# Reshaping a nanobody against ComFB

The target is competence protein ComFB from Syntrophomonadaceae.

Target sequence: MEYKLCNIAEQLVWQEIDNVLEQKPDACGCDKCRADIAAYALNKVKPQYVVSRKGEVFARTQSLENSFRVGLLVAITEAVEIVTAYPRHE

Starting nanobody, numbered sequentially along the chain: QVQLVESGGGLVQAGDSLRLSCAASGLTFSNYALGWFRQAPGREREFVASISSSGYTYYGTDSVKGRFAISRDNAKNTMYLQMNSLKPEDTAVYYCAAFSTGGLNVNDPYWGQGTQVTVSS

Backbone model:
């Protein structure tokens, strides 16, 4: 079995970023802006590193506490605000 | 020494409006993202709405989007939740929360004690 080190907060960011962008029609949703949003948000939360088998990381994100998920959503919302003000997609 | 106090709850009829308030002492809201949560009996605490330090809002479910509006007044150190077109399924204890925007405290917010909202049909 292959094992890898994963930050499951990173997987959760990608699951939630579109939900936040959907409520912000003025925000840019391009690949670069998404990456900037994700990086900003991940630097505002505690990393959630685990050792997991390949393919199991999505199931692990479902076990995260609701307070962490909401804290990450708060960080993503702030990140969208900043990236919308100062886009770097060029 | 940090204290968040909710008010404005009560018993109302379906279709009515309520405005909840959350006032803080021991911290300054202007440096915090804020949120409202609710918990019905026998259910997990549910995210309702959040507002960033700069006023960006996010709503947790389609059922509250368009009916509820979160706002903040940093000068009064107070956050609000305007709840319109209330339904019996909105019955819950409503909690305010303050989240640090400055890093590792995002996972451990300050919580209020809650205010009861009951919507009868």
């Amino acid at each position: 079995m292959e094992y890898k080190l994963c930050n499951i907060a990173e997987q959760l960011v990608w699951q939630e970023i579109d939900n936040v962008l959907e409520q912000k029609p003025d925000a840019c949703g391009c690949d670069k802006c998404r990456a900037d949003i994700a990086a900003y948000a991940l630097n505002k939360v505690k990393p959630q590193y685990v050792v997991s088998r390949k393919g199991e990381v999505f199931a692990r994100t479902q076990s995260l506490e609701n307070s962490f998920r909401v804290g990450l959503l708060v960080a993503i919302t702030e990140a969208v605000e900043i990236v919308t003000a100062y886009p770097r997609h060029e | 020494q940090v204290q968040l106090v909710e008010s404005g709850g009560g018993l109302v009829q379906a279709g009515d409006s309520l405005r909840l308030s959350c006032a803080a002492s021991g911290l300054t809201f202007s440096n915090y993202a804020l949120g409202w949560f609710r918990q019905a009996p026998g259910r997990e605490r549910e995210f309702v709405a959040s507002i960033s330090s700069s006023g960006y809002t996010y709503y947790g479910t389609d059922s509250v989007k368009g009916r509820f509006a979160i706002s903040r007044d940093n000068a009064k150190n107070t956050m609000y939740l305007q709840m319109n077109s209330l339904k019996p399924e909105d019955t819950a204890v409503y909690y305010c929360a303050a989240f640090s925007t400055g890093g590792l405290n995002v996972n451990d917010p300050y919580w209020g004690q809650g205010t009861q909202v009951t919507v009868s049909s």

All structures and binding effects here are computed predictions, not measurements.

## CDR2 and its neighbors

The first candidate makes two replacements in the nanobody's CDR2 loop, Ser54Asp and Tyr56Asp. Ser54 hydrogen-bonds to the target's Glu81, while Tyr56 lies against target Lys24, Thr77 and Glu81. The variant is predicted to lower affinity, so the starting design remains the incumbent, our best so far. No reliable pose emerges, but two new negative charges probably sit badly beside Glu81.

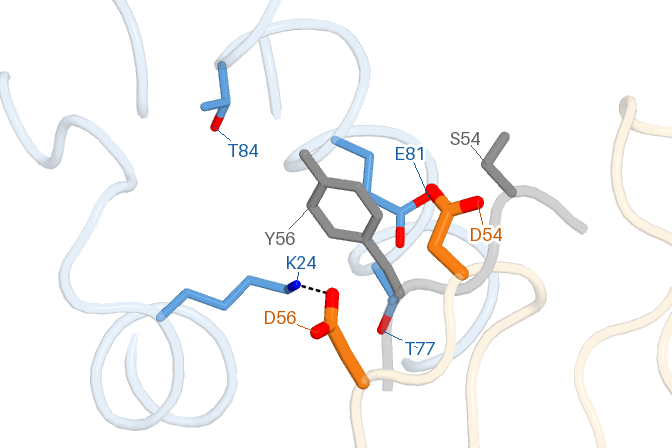
Tyr56Asp and Ser54Asp near target Lys24, Thr77 and Glu81, with old side chains in gray, new ones in orange and target residues in blue. In every panel, a dashed line is a polar contact in that particular model; the discussion ignores those that don't recur across predictions.

Next come Ser52Lys, Tyr56Ser and Val106Ala. Ser52 also hydrogen-bonds to target Glu81, and Val106, in CDR3, touches target Val45 and Gly71. Relative to the incumbent, the modelled interaction is weaker. The new contacts are uncertain, though shrinking two packing side chains while replacing a hydrogen-bonding serine could explain the loss.

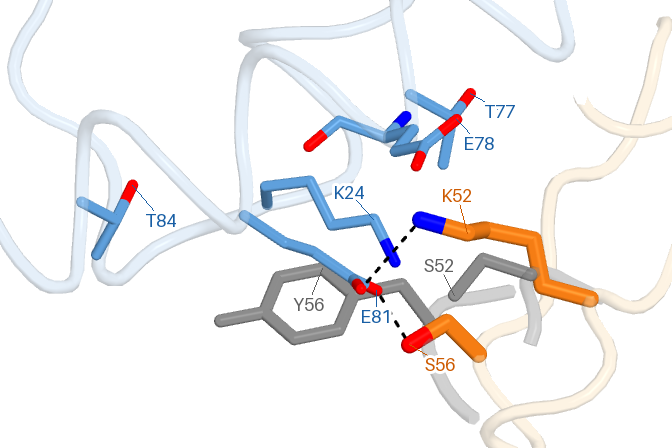
Tyr56Ser and Ser52Lys beside target Lys24, Thr77, Glu78 and Glu81.

Ala33Tyr, Thr57Trp and Val106Trp add three aromatics. Ala33 touches target Val74, Thr57 makes a backbone hydrogen bond to target Lys24, and Val106 sits on target Val45 and Gly71. Computed binding comes out about flat, and the incumbent stays. On the target, Tyr33 adds Glu78, Trp57 keeps the bond and packs against Lys24, and Trp106 adds Lys44, Val74 and Ala75. Binder Phe99 loses target Gly71. The contacts don't explain why a broader footprint brings no gain.

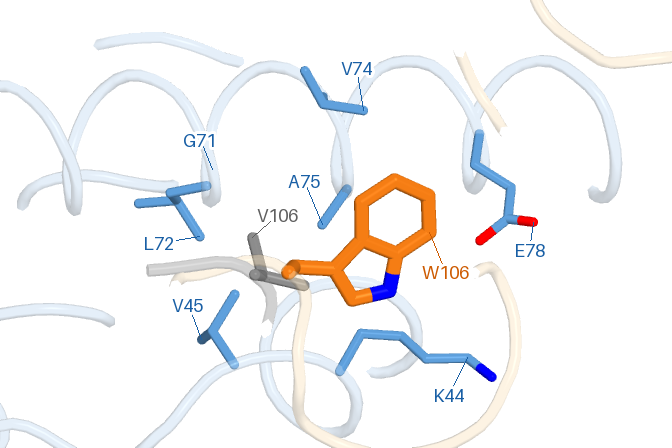
Val106Trp among target Lys44, Val45, Gly71, Val74 and Ala75.

Tyr58Trp, Phe99Met and Thr101His change three packing residues. Tyr58 covers target Asn19, Val20, Gln23 and Leu73, Phe99 covers target Val70, Gly71 and Val74, and Thr101 meets target Glu78. Predicted affinity is compromised. With no trustworthy placement of the binder, we can't tell which replacement is responsible.

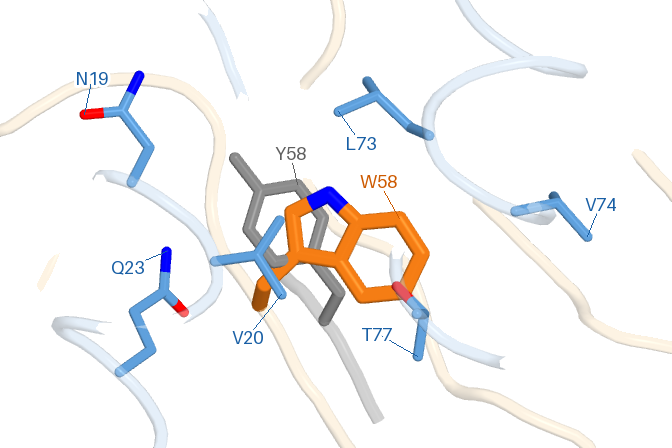
Tyr58Trp with target Asn19, Val20, Gln23 and Leu73.

Tyr56Val and Tyr58Glu remove two rings that together span the target from Val20 and Lys24 across to Leu73 and Glu81. We'd expect weaker binding than the incumbent's. The pose is unresolved, but a small valine and a charged glutamate are plausibly poor cover for this partly nonpolar surface.

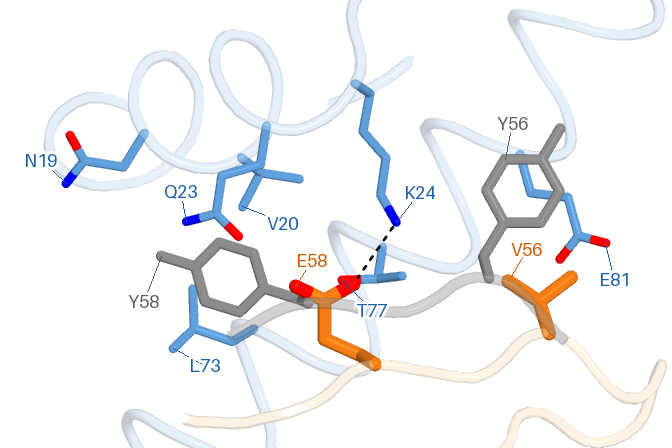
Tyr58Glu and Tyr56Val near target Val20, Gln23, Lys24, Leu73 and Glu81.

Let's talk about Ser52Arg, Ser54Lys and Tyr56His, which replace three residues that all touch target Glu81. Together they hurt predicted binding and leave no dependable pose. Positive charges beside a glutamate look attractive, but a long side chain may not fit where Ser52 makes its close hydrogen bond.

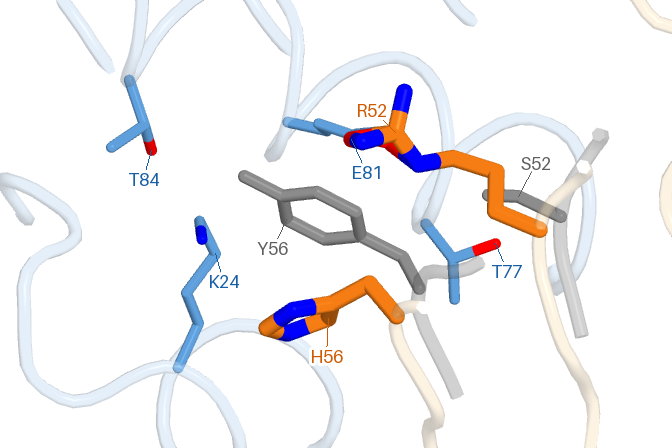
Tyr56His and Ser52Arg alongside target Lys24, Thr77 and Glu81.

## CDR3 and the surface around target Val74

Tyr56His now appears with Leu104Asp and Asn107Arg. Tyr56 spans target Lys24, Thr77 and Glu81, Leu104 grazes target Lys44, Val45 and Lys46, and Asn107 rests on target Phe68. The variant is predicted to roughly preserve affinity and is not kept. His56 holds only target Lys24, Asp104 brushes target Asn43, and Arg107 finds no lasting partner. Histidine is tolerated here, which hints that the serine replacements contributed to the previous loss.

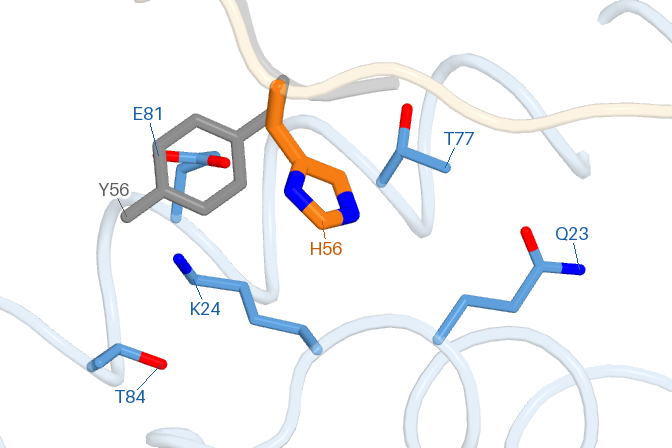
Tyr56His with target Gln23, Lys24, Thr77 and Glu81.

Gly102Ile and Leu104Phe both sit in CDR3, where Gly102 has no regular target contact and Leu104 only a glancing one. The modelled interaction is stronger, making this the new incumbent. Phe104 packs against target Asn43 and Lys44, and binder Asn107 gains contact with target Val45 and a hydrogen bond to the backbone of target Lys46. Ile102 has no stable partner, though it may stiffen the loop. Either replacement could be responsible.

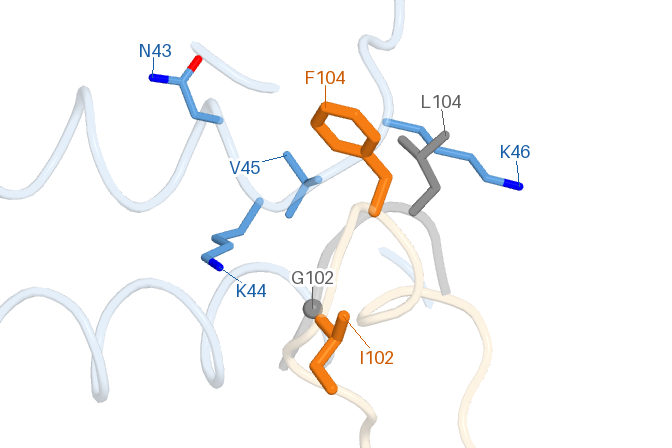
Leu104Phe and Gly102Ile with target Asn43, Lys44, Val45 and Lys46.

Ala33Trp and Phe99Val move bulk from CDR3 to CDR1. In the incumbent, Ala33 just reaches target Val74, while Phe99 lies on target Val70 and Val74. The computed outcome is strongly positive for binding, and both replacements carry forward.

Trp33 covers target Val70, Leu73 and Val74 and hydrogen-bonds to target Thr77, while Val99 keeps Val74. The pose shifts: binder Phe37 reaches target Leu73, binder Tyr58 bonds to target Glu16, and binder Thr57 loses its backbone bond to target Lys24. Tryptophan suits a nonpolar patch with a hydroxyl at its edge, and the smaller valine may make room for it.

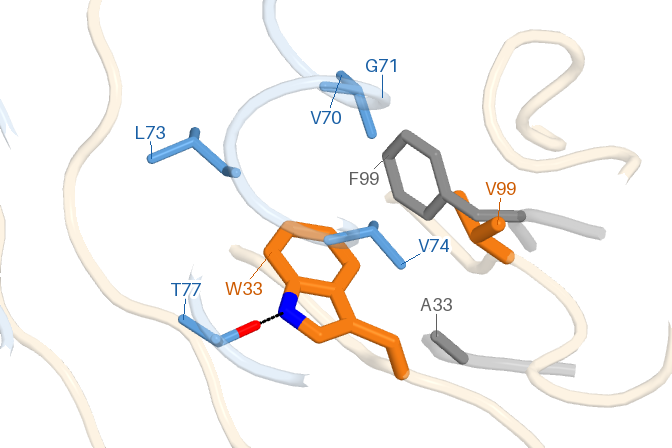
Ala33Trp and Phe99Val against target Val70, Leu73, Val74 and Thr77.

With Phe104Tyr and Val106Lys, CDR3 becomes more polar. Phe104 now only skims target Lys44, while Val106 contacts target Lys44, Gly71 and Val74. Predicted affinity is essentially unaltered, and the incumbent stands. Tyr104 has no consistent contact, Lys106 scarcely reaches Lys44, and binder Gly103 loses its backbone bond to that residue. This edge seems to tolerate some lost contact.

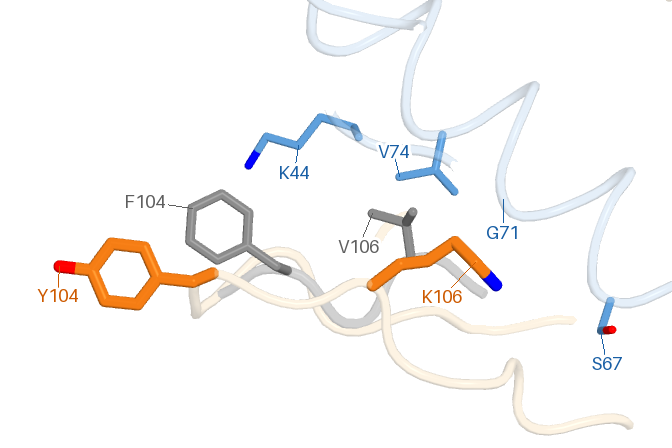
Val106Lys and Phe104Tyr near target Lys44, Gly71 and Val74.

## The rim at target Lys24 and Glu81

The next candidate combines Ser54Lys, Tyr56Phe and Gly103Pro. Ser54 bonds to target Glu81, and the Gly103 backbone to target Lys44. Tyr56 packs against target Val20, Lys24, Thr77 and Glu81 and bonds to the Val20 backbone. We'd expect stronger binding from this variant, which becomes the incumbent.

All three hydrogen bonds disappear. Lys54 only grazes Glu81 and Pro103 has no lasting contact, but Phe56 keeps the tyrosine's packing, and binder Phe104 settles onto target Lys44, Val74 and Glu78. Proline may hold CDR3 in a shape that presents this ring well, though its effect isn't isolated.

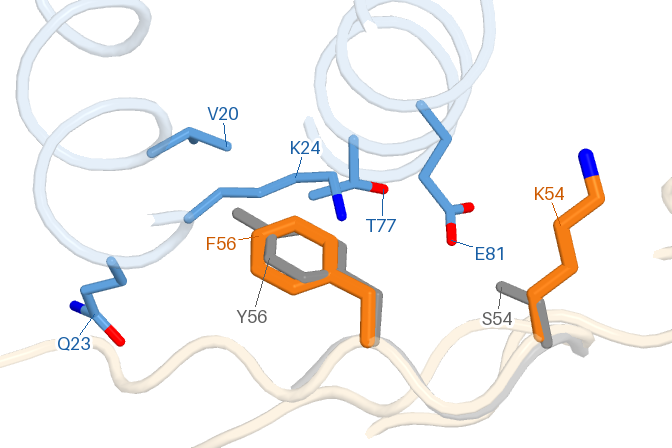
Tyr56Phe and Ser54Lys beside target Val20, Lys24, Thr77 and Glu81.

Consider Lys54Tyr and Asn107Glu, which replace a light touch on target Glu81 and a contact with target Lys46, respectively. They leave predicted binding about the same and are set aside. Tyr54 packs against target Glu81 and Ile82, while Glu107 has no steady partner. Binder Phe104 trades target Val74 and Glu78 for target Asn43 and a backbone bond to Lys44, so gains and losses may cancel.

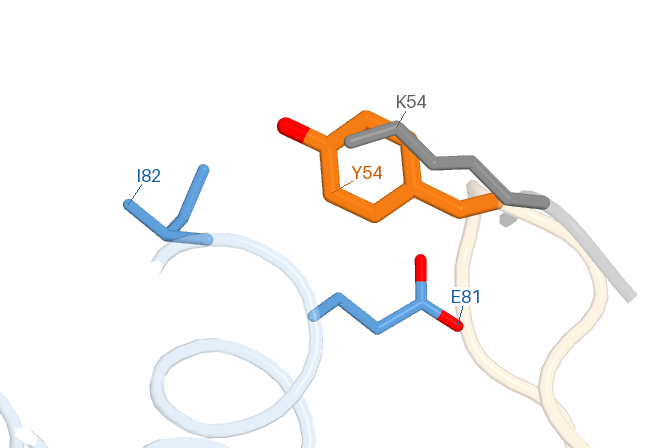
Lys54Tyr with target Glu81 and Ile82.

Phe56His and Val99Arg alter the ring spanning target Val20, Lys24, Thr77 and Glu81 and the valine on target Val74. The variant is predicted to lower affinity sharply. His56 retains only Glu81, Arg99 lies across target Val70, Gly71 and Val74, and binder Trp33 loses its bond to Thr77. Since histidine was tolerated at 56 in an earlier background, a charge on the nonpolar patch is a likely contributor, perhaps compounded by the lost packing.

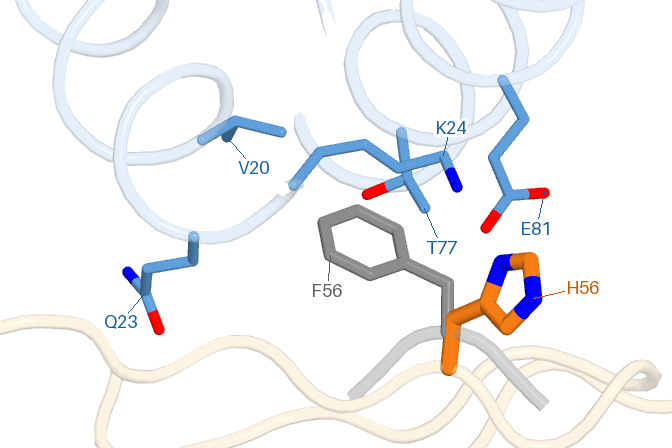
Phe56His near target Val20, Lys24, Thr77 and Glu81.

Phe56Ile replaces the same ring, this time with Thr57Asn at a position that brushes target Gln23. Relative to the incumbent, the computed interaction is weaker. Asn57 behaves much like threonine, but Ile56 keeps only target Glu81, and binder Tyr58 loses target Glu16. Isoleucine probably lacks the reach to bridge over to target Val20 and Lys24.

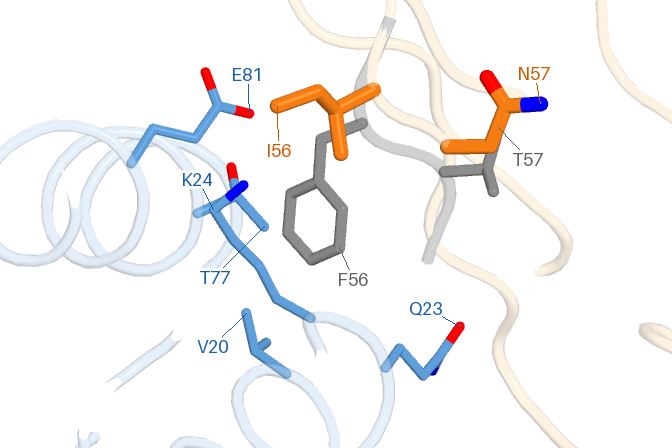
Phe56Ile and Thr57Asn with target Val20, Gln23, Lys24 and Glu81.

## The aromatics around target Thr77

Trp33Ala and Lys54Ser restore two starting residues. Trp33 covers target Val70 and Val74 and bonds to Thr77, while Lys54 hardly meets target Glu81. Predicted affinity is compromised. Ala33 only skims target Val74 and Glu78, and the pose shifts. New hydrogen bonds, including the Ser54 backbone to Glu81 and binder Ser50 to Thr77, apparently can't compensate. The missing tryptophan surface is the likelier cause.

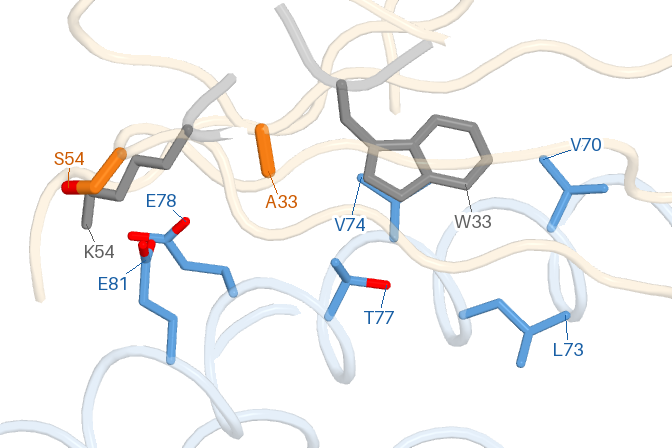
Trp33Ala and Lys54Ser near target Val70, Val74, Thr77 and Glu81.

Trp33Ile and Tyr58Leu exchange rings for branched chains. Trp33 sits on target Val70 and Val74, while Tyr58 bonds to target Glu16 and also contacts target Asn19, Val20, Gln23 and Thr77. We'd expect far weaker binding than the incumbent's. Ile33 keeps only Val74, Leu58 touches target Val20, Gln23 and Leu73, and the binder's framework loses contacts with target Asn66 and Leu73. Hydrophobicity alone seems insufficient without the size and shape to match.

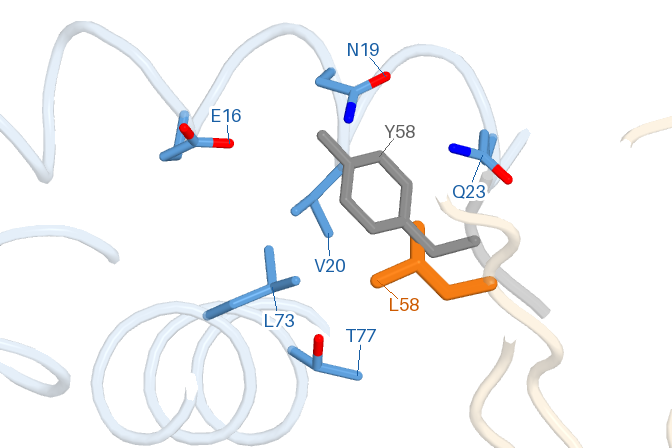
Tyr58Leu among target Glu16, Asn19, Val20, Gln23 and Leu73.

Now take Ser53Ala and Tyr58Met. Ser53 is in faint contact with target Glu78, and Tyr58 has the broad footprint just described. The pair makes little difference to predicted binding and is not adopted. Ala53 has no regular contact, Met58 touches the same target residues that leucine did, and binder Trp33 loses its bond to target Thr77. That bond and the one to target Glu16 therefore look dispensable. The previous drop may owe more to Trp33Ile, although flexible methionine could also fit better than leucine.

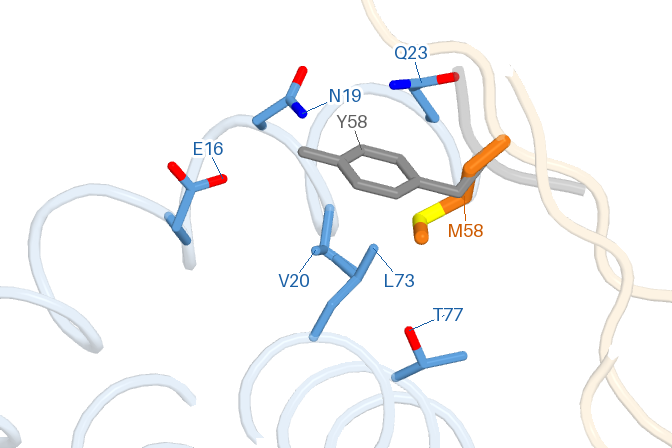
Tyr58Met among target Glu16, Val20, Gln23, Leu73 and Thr77.

Phe56Ile returns with Val106Ile. Phe56 bridges target Val20 and Lys24 to Thr77 and Glu81, and Val106 contacts target Val45, Gly71 and Val74. The computed outcome is negative for binding. Ile106 keeps its partners and adds target Lys44, but Ile56 again holds only Glu81. The same loss with two different companions points toward position 56.

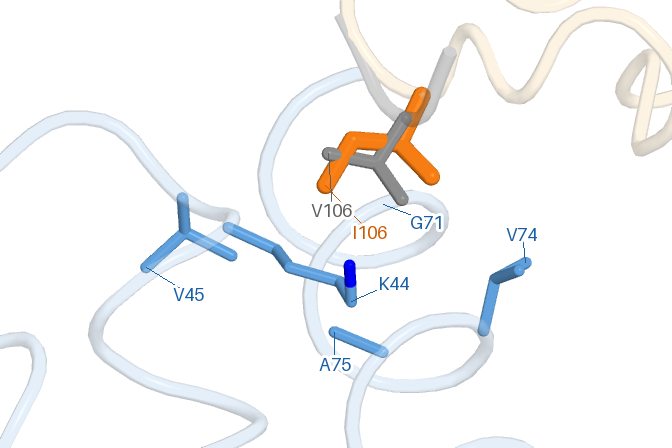
Val106Ile beside target Lys44, Val45, Gly71 and Val74.

Ser52Gln, Phe56Leu and Tyr59Phe all fall in CDR2. Ser52 bonds to target Glu81, Phe56 forms its bridge, and the Tyr59 backbone bonds to target Gln23. This variant is predicted to lower affinity greatly. Gln52 gives up the Glu81 bond for bonds to target Thr77 and the Val74 backbone. Leu56 loses target Val20 but gains target Val80 and a backbone bond to Glu81, and Phe59 keeps its bond. These plentiful contacts don't explain so large a drop, though every candidate that enlarges Ser52 fares worse.

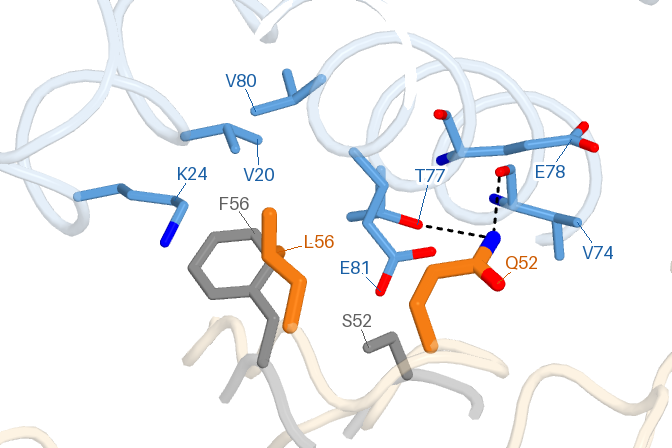
Phe56Leu and Ser52Gln with target Val20, Lys24, Val74, Thr77 and Glu81.

## The whole interface

The best design carries Ala33Trp, Ser54Lys, Tyr56Phe, Phe99Val, Gly102Ile, Gly103Pro and Leu104Phe. It has a confidently modelled interface and is predicted to bind far better than the start.

Final sequence: QVQLVESGGGLVQAGDSLRLSCAASGLTFSNYWLGWFRQAPGREREFVASISSKGFTYYGTDSVKGRFAISRDNAKNTMYLQMNSLKPEDTAVYYCAAVSTIPFNVNDPYWGQGTQVTVSS

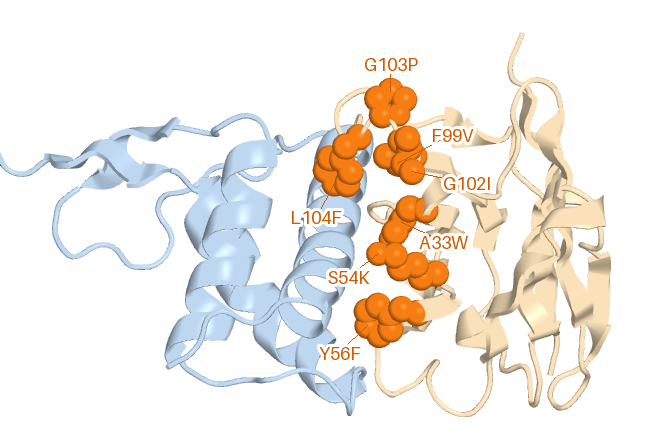
The final complex, with the target in pale blue, the binder in pale orange and side chains that differ from the start as orange spheres.

What does ComFB want from a binder? Because replacements always come in groups here, preferences at single positions are inferences. The predictions chiefly favor broad nonpolar cover for target Val70, Leu73 and Val74. Tryptophan at binder position 33, paired with a small valine at 99, supplies it with support from framework residues Phe37, Phe47 and Trp111.

In CDR2, they favor a small serine at 52 bonding to target Glu81 and a phenyl ring at 56 reaching from target Val20 and Lys24 to Thr77 and Glu81. Position 58 suits tyrosine or methionine against target Val20 and Gln23. In CDR3, they favor Ile102, Pro103 and Phe104, with the ring near target Lys44, while binder positions 54, 106 and 107 accept a range of side chains.

The predictions argue against shrinking Trp33, enlarging Ser52, putting arginine at 99, replacing the ring at 56 with a small or branched side chain, and clustering acids beside target Glu81. Overall, they tend to favor well-placed aromatic packing over extra hydrogen bonds.